Q: The target is a transposase from Alphaproteobacteria: MSTRAQIAIQLGPEEWAHVYVHFDGYPAHMLPALARWKPEDILSAREIRQVTPEALDCFSPPRDPRILSRPTREFAHLYMWIGCQWVHVVPQADAPGV

The starting antibody Fv, with heavy (HC) and light (LC) chains each numbered sequentially, is: VH: QVQLVQSGAEVKKPGSSVKVSCKVSGGSSLDGIMNWVRQAPGQGLEWMGRIIHKYGSTNYAQKFQGRVTITADESTSTAYMELSSLRSEDTAVYYCARRIRRSSGYIWGQGTMVTVSS VL: DIQMTQSPSSLSASVGDRVTITCQASQDISNSLNWYQHKPGKAPNLLISDASTLATGVPSRFSGSGSGTHFTFTISSLQPEDIATYYCQHGANVPHLTFGQGTKLEIK

Predicted structure:
């Protein structure tokens, strides 16, 4: 099943790496699998085909992640490391008239 | 089993600079995050900054912003920390530290004593 | 930023005693808490990672427990070579490493 996602990891102020995930990027798969990994592991992989509890199945050669000024959802799902846990980021509701 | 091997002790005069090296051995690259931490006599451990070499990213503690430069040389698997405009308060042991894969823990270099005196 | 508070600041105990040191985080950090032994002139030595995981080659008399904001480090039977300063540490990948103030352990 192909559901594309990214994992956003902060490198510094206004500097976020977005590591691509090609397969099974939906939360029911990703959150249990990501629990076995740390942010540095994801950064080292750079571009991922599938996250599993046993392995990061990576592209070879991997492409460099996109670097954006803030966490940005570009595919179906976005994940972040918050409070020492992986979190599925849900889009905020827009403020009226702003 | 990765090991971090640092350069030897240095004695410096106020106003000069020091550059400490940290060589990664037993592993193949500087892919991870390299941190620099120091400990002045009678003080706790103080984080100075870090580099993520593969991403060209550095971050420095505000206290050292403008005086510290952290770099890396991939061809020698060596990271460097340079501290300029040295003061007597910069007398400390300087450490490099690297995150362990799949862990919250760090491995550390043996430390480099830097003494700043007139 | 997350603050790490260790207790006690110093401790005297006899060989064979059970020693307990605590660490409190200002926010929930899950199990992302490490314990180090630091002797003068040596590198900090990782003892426990992820709150309770014993590092490779570390004697089984060392242990850790806890999650969230309250963490405990224990030496079940103090040995003469355990004289050191012990630190708890939390590290977010960004922005930085955070250390407790340390606990100096001495033998009576």
């Amino acid at each position: 099943m192909s559901t594309r996602a990214q994992i956003a990891i902060q490198l510094g102020p206004e500097e976020w790496a977005h590591v691509y995930v090609h397969f099974d990027g939906y939360p029911a798969h990703m959150l249990p699998a990501l629990a076995r990994w740390k942010p540095e592991d994801i950064l080292s992989a750079r571009e991922i085909r599938q996250v599993t509890p046993e392995a990061l199945d990576c592209f070879s050669p991997p492409r460099d992640p996109r670097i954006l000024s803030r966490p940005t959802r570009e595919f179906a799902h976005l994940y972040m490391w918050i409070g020492c846990q992986w979190v599925h980021v849900v889009p905020q509701a827009d403020a009226p008239g702003v | 089993q990765v090991q971090l091997v640092q350069s030897g002790a240095e004695v410096k005069k106020p106003g000069s600079s020091v550059k400490v090296s940290c060589k990664v051995s037993g592993g193949s690259s500087l892919d991870g995050i390299m941190n620099w931490v120091r400990q002045a006599p009678g003080q706790g451990l103080e984080w100075m900054g870090r580099i993520i070499h593969k991403y060209g990213s550095t971050n420095y503690a505000q206290k050292f912003q403008g005086r510290v430069t952290i770099t890396a040389d991939e061809s020698t698997s060596t990271a460097y920390m340079e501290l300029s405009s040295l003061r007597s308060e910069d007398t400390a042991v300087y450490y490099c530290a690297r995150r362990i894969r799949r862990s919250s823990g760090y491995i550390w270099g043996q430390g480099t004593m830097v003494t700043v005196s007139s | 930023d997350i603050q790490m508070t260790q207790s006690p600041s110093s401790l005297s105990a006899s060989v064979g005693d059970r020693v307990t040191i605590t660490c409190q985080a200002s926010q929930d950090i899950s199990n992302s808490l490490n314990w180090y032994q630091h002797k003068p002139g040596k590198a900090p030595n990782l003892l426990i990672s992820d709150a309770s995981t014993l590092a490779t080659g570390v004697p089984s008399r060392f242990s850790g427990s806890g999650s969230g904001t309250h963490f405990t480090f224990t030496i079940s039977s103090l040995q003469p070579e355990d004289i050191a300063t012990y630190y708890c540490q939390h590290g977010a990948n960004v922005p930085h490493l955070t250390f407790g103030q340390g606990t100096k352990l001495e033998i009576k």

A: All structures here are models, so every effect on binding is a prediction, not a measurement.

Q: The first candidate is LC S32L/N93T. LC S32 rests against target C84, and LC N93 grazes target P39. What happens?

A: It ranks far lower than the start, with no reliable placement on the target. Leucine may be too bulky or greasy at LC 32, but the two changes cannot be separated.

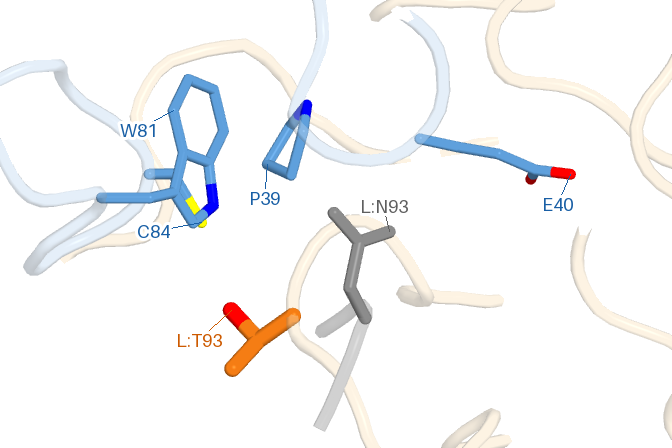
LC N93T overlaid on the earlier pose near target P39, E40, W81 and C84, with old side chains gray, new ones orange and target residues blue. Only one of the repeated predictions is pictured each time, with dashes for its possible hydrogen bonds; some don't hold up in repeat predictions, and the text doesn't count them.

Q: What about HC N59D/R101L/S103G? All three touch the target lightly: HC N59 at L11, G12 and P13, HC R101 at W37 and D41, and HC S103 at K38.

A: It comes out behind in the prediction, and its pose is uncertain. Losing a positive charge near target D41 could contribute.

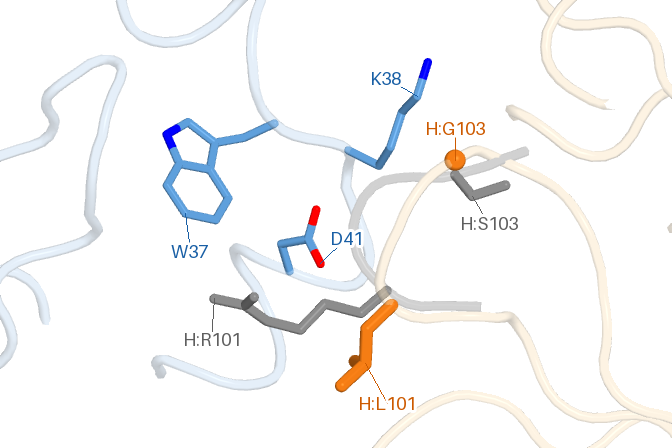
HC R101L/S103G overlaid on the earlier pose near target W37, K38 and D41.

Q: LC I29 brushes target C84. How does LC I29V fare?

A: It ranks lower, without a dependable pose. Valine is just one carbon smaller, and so faint a contact does not explain the drop.

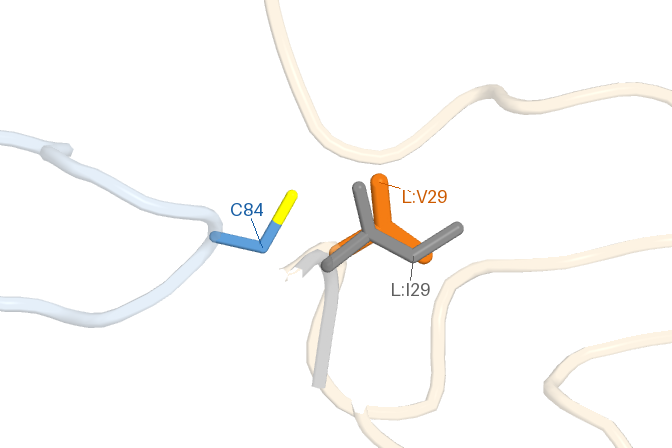
LC I29V overlaid on the earlier pose near target C84.

Q: HC R101H/S103W revisits the light contacts with target W37, D41 and K38. What does it do?

A: The modelled interaction gets weaker, and no clear pose emerges. Histidine is mostly uncharged and tryptophan needs far more room than serine, so either could be responsible. The start remains the best design so far.

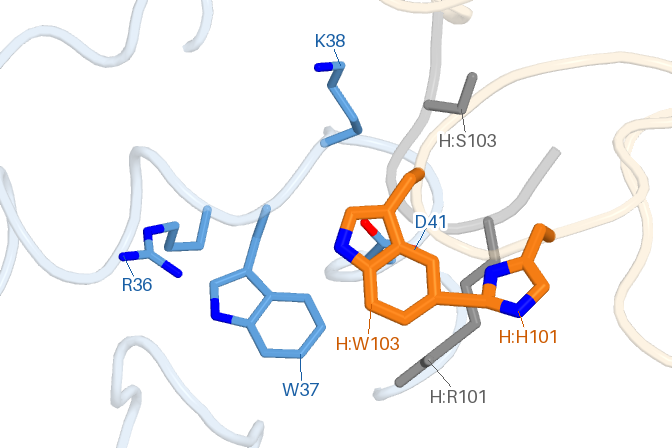
HC R101H/S103W with target R36, W37, K38 and D41.

Q: HC K54, in CDR-H2, lies against target R46, putting two positive charges close together. What follows from HC K54Q?

A: It comes out ahead in the prediction and becomes the best design so far. Glutamine still leans on target R46 and hydrogen-bonds to the backbone of target L43, while LC S30 gains contact with target C84. A neutral amide probably keeps the fit while removing the repulsion.

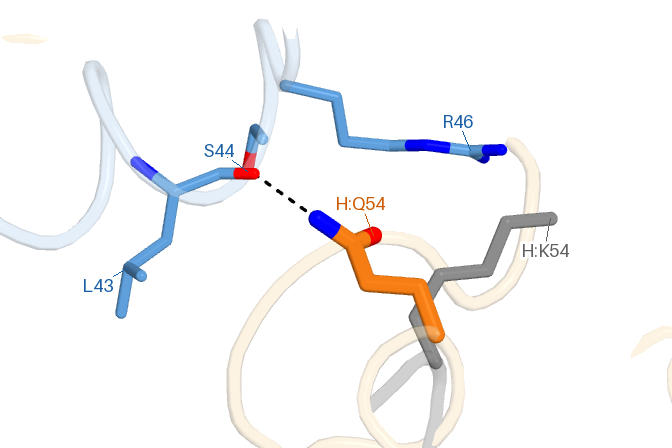
HC K54Q with target L43, S44 and R46.

Q: In that design, LC I29 sits snugly against target C84. What does LC I29V do here?

A: The ranking is about level, and isoleucine stays. Valine only skims target C84, so close packing there seems dispensable in this design. The same change can evidently fare differently in different backgrounds.

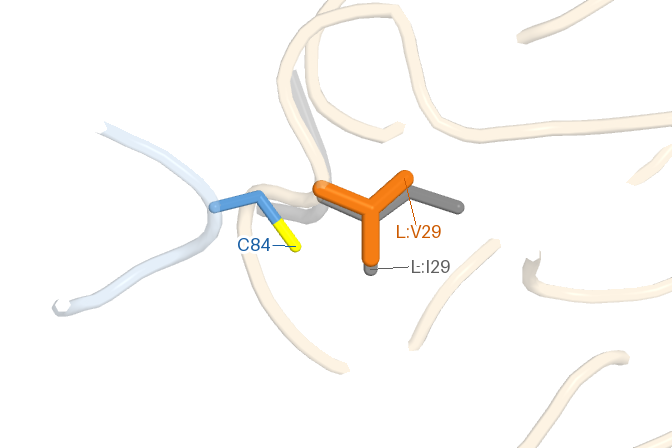
LC I29V with target C84.

Q: LC D50, in CDR-L2, forms a salt bridge with target K38. How about LC D50W?

A: It ranks far lower, and the model cannot place it with confidence. The likely cause is that tryptophan removes the lysine's charge partner and puts a large ring in its place.

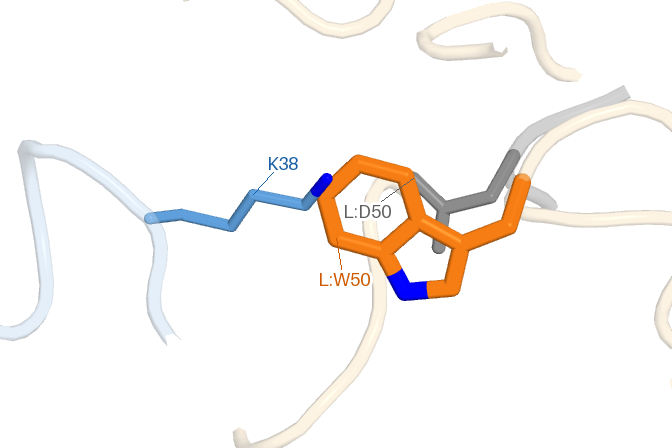
LC D50W overlaid on the earlier pose near target K38.

Q: Next is HC I52L with LC T53I. HC I52 now only grazes target L11, and LC T53 has no lasting contact. What is the result?

A: The modelled interaction gets stronger, and both changes carry forward. HC L52 nestles against target L11, while LC I53 still makes no consistent contact. HC Y55 also meets target R46, and LC A92 meets target W81. Leucine's shape may suit the hydrophobic patch better, though neither change is isolated.

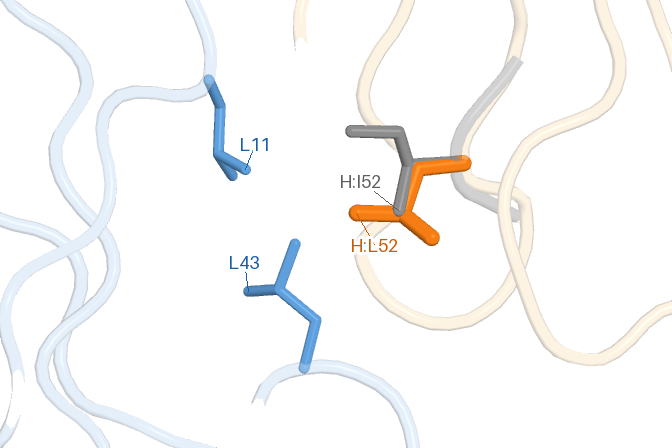
HC I52L with target L11 and L43.

Q: In CDR-L3, LC H90 brushes target C84, and LC V94 lightly touches target I9, Q10, L11, P39 and L43. What about LC H90F/V94Q?

A: This candidate ranks lower than the best design so far. LC F90 presses against target C84, but LC Q94 keeps only a faint touch on target Q10, and LC A92 loses target W81. A longer polar side chain may be a poor match for the largely nonpolar surroundings of LC 94.

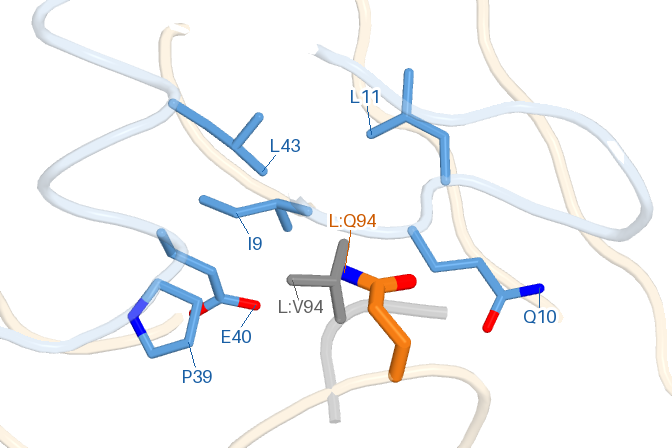
LC V94Q with target I9, Q10, L11, P39, E40 and L43.

Q: HC Q54 now has only glancing contact with target L43, S44 and R46. What does HC Q54K do?

A: It falls far behind in the prediction and has no trustworthy pose. Glutamine has now outranked lysine in two backgrounds, which supports the idea of repulsion from target R46.

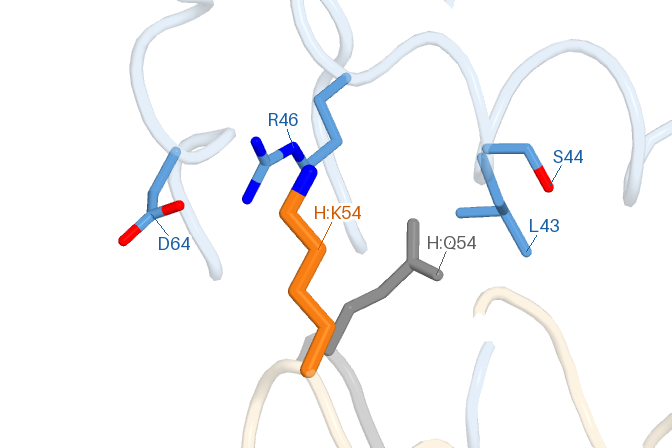
HC Q54K overlaid on the earlier pose near target L43, S44, R46 and D64.

Q: LC P95, in CDR-L3, just reaches target Q10 and L11. How does LC P95Y compare?

A: It ranks higher and is kept. Tyrosine lies across target Q10, L11 and G12. HC N59 gains a hydrogen bond to the target L11 backbone and HC Q54 settles against target R46, though LC A92 loses target W81. The broad ring probably covers a stretch of strand that proline could hardly reach.

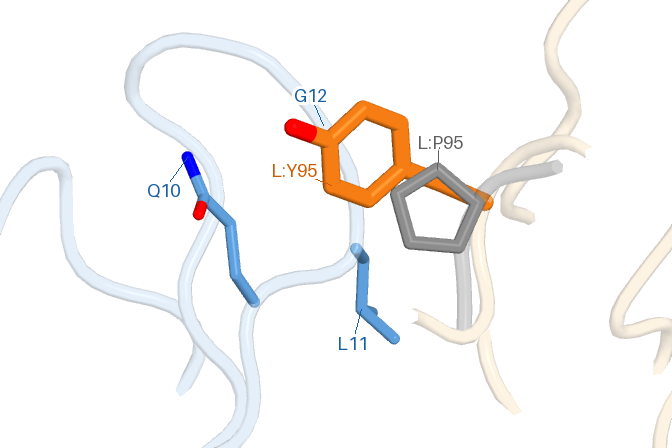
LC P95Y with target Q10, L11 and G12.

Q: Consider HC G32H/L52F with LC S32N. HC G32 skims target S44, HC L52 sits against target L11 and L43, and LC S32 rests on target C84. How does it do?

A: It comes out ahead in the prediction, and all three changes join the best design so far. HC H32 grazes target E40 and S44, HC F52 keeps both leucine contacts, and LC N32 hydrogen-bonds to target K38. The HC I33 backbone gains a hydrogen bond to target E40, and LC H90 meets target C84. HC Y55 loses target A17 and R46, and HC S57 its hydrogen bond to target E15. A larger hydrophobic group and another partner for the lysine may both help, but the credit cannot be divided.

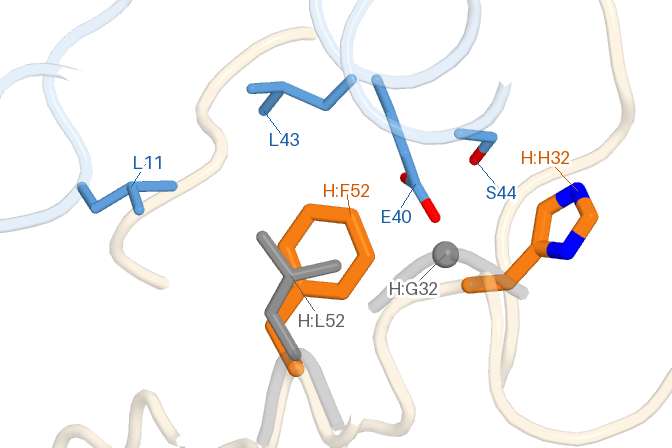
HC G32H/L52F with target L11, E40, L43 and S44.

Q: What about LC D50T/V94T/Y95G? LC D50 pairs with target K38, LC V94 now fits against target P39, E40 and L43, and LC Y95 covers target L11 and G12.

A: The modelled interaction gets much weaker. LC T50 has no steady partner, LC T94 makes only light contacts, and LC G95 merely brushes target E40. LC H90 loses target C84, although LC N93 gains target P39 and W81. Giving up the salt bridge and much of the CDR-L3 packing together probably explains the fall.

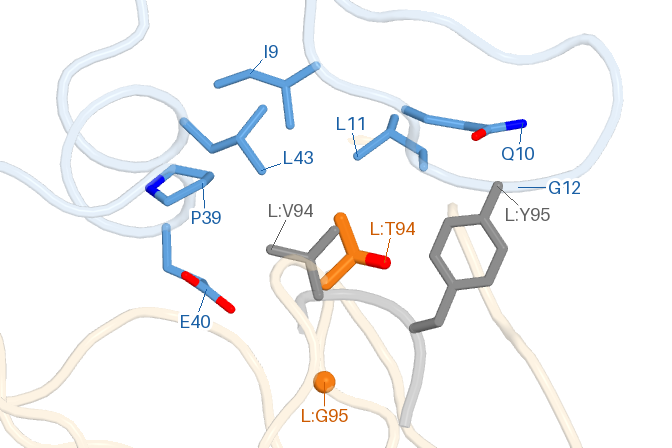
LC V94T/Y95G with target I9, Q10, L11, G12, P39, E40 and L43.

Q: HC R101, in CDR-H3, now leans on target W37. What does HC R101K do?

A: The prediction is essentially unchanged, and arginine stays. Lysine touches target W37 and D41 only lightly, while LC V94 gains target L11. Positive charge may matter more here than shape, although the earlier leucine and histidine came with other changes.

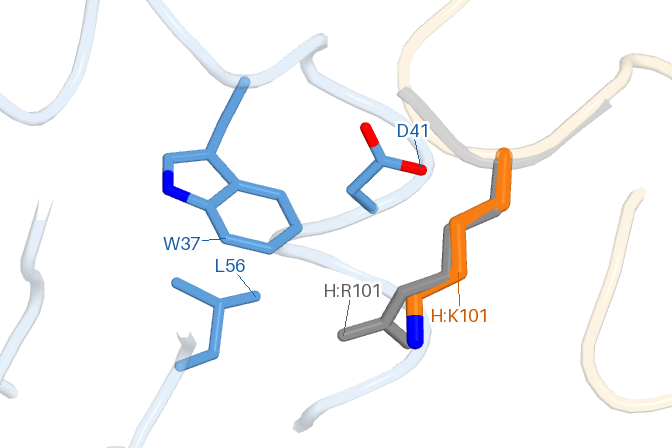
HC R101K with target W37, D41 and L56.

Q: Take HC I33Q/S104N with LC S30D. HC I33 rests against target E40 and hydrogen-bonds to it through its backbone, HC S104 grazes target K38, and LC S30 grazes target C84. What happens?

A: It ranks far lower, with no settled pose. HC I33Q alters the most substantial contact and is a plausible cause, but the other changes could contribute.

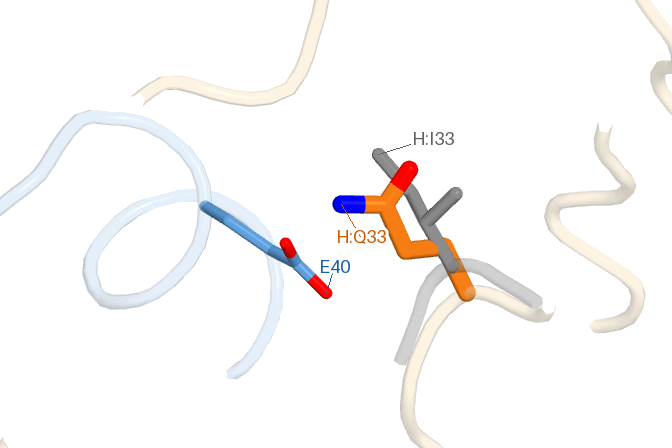
HC I33Q overlaid on the earlier pose near target E40.

Q: Which design is best overall?

A: The one carrying HC G32H/I52F/K54Q and LC S32N/T53I/P95Y. It ranks far higher than the start, and its interface is predicted with confidence: VH: QVQLVQSGAEVKKPGSSVKVSCKVSGGSSLDHIMNWVRQAPGQGLEWMGRIFHQYGSTNYAQKFQGRVTITADESTSTAYMELSSLRSEDTAVYYCARRIRRSSGYIWGQGTMVTVSS VL: DIQMTQSPSSLSASVGDRVTITCQASQDISNNLNWYQHKPGKAPNLLISDASILATGVPSRFSGSGSGTHFTFTISSLQPEDIATYYCQHGANVYHLTFGQGTKLEIK

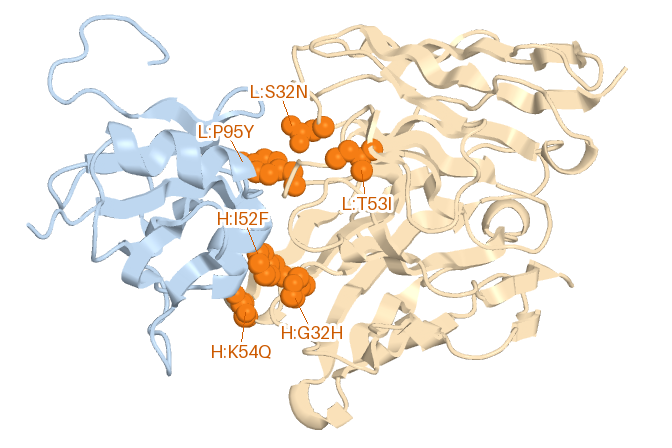
The whole final complex, with the target pale blue, the binder pale orange and side chains that differ from the start as orange spheres.

Q: What does this target want from a binder?

A: The predictions favor hydrophobic and aromatic cover around target L11 and L43, supplied by HC F52 and Y55 and LC V94 and Y95. HC R50 and N59 add hydrogen bonds to the target L11 backbone.

They also favor matched charges: acidic LC D50 and polar LC N32 at target K38, and neutral glutamine at HC 54 beside target R46. In the final model, HC R99 forms salt bridges with target E40 and D41, and HC R102 hydrogen-bonds to the target backbone at R36, P53 and E54, though neither arginine is varied. HC I33 holds target E40, and HC 101, near target W37, accepts arginine or lysine.

The clearest things to avoid are lysine at HC 54 and tryptophan in place of LC D50. Polar replacements at HC 33 or LC 94, glycine at LC 95 and loss of charge at HC 101 also look unfavorable, but that evidence comes only from combined changes.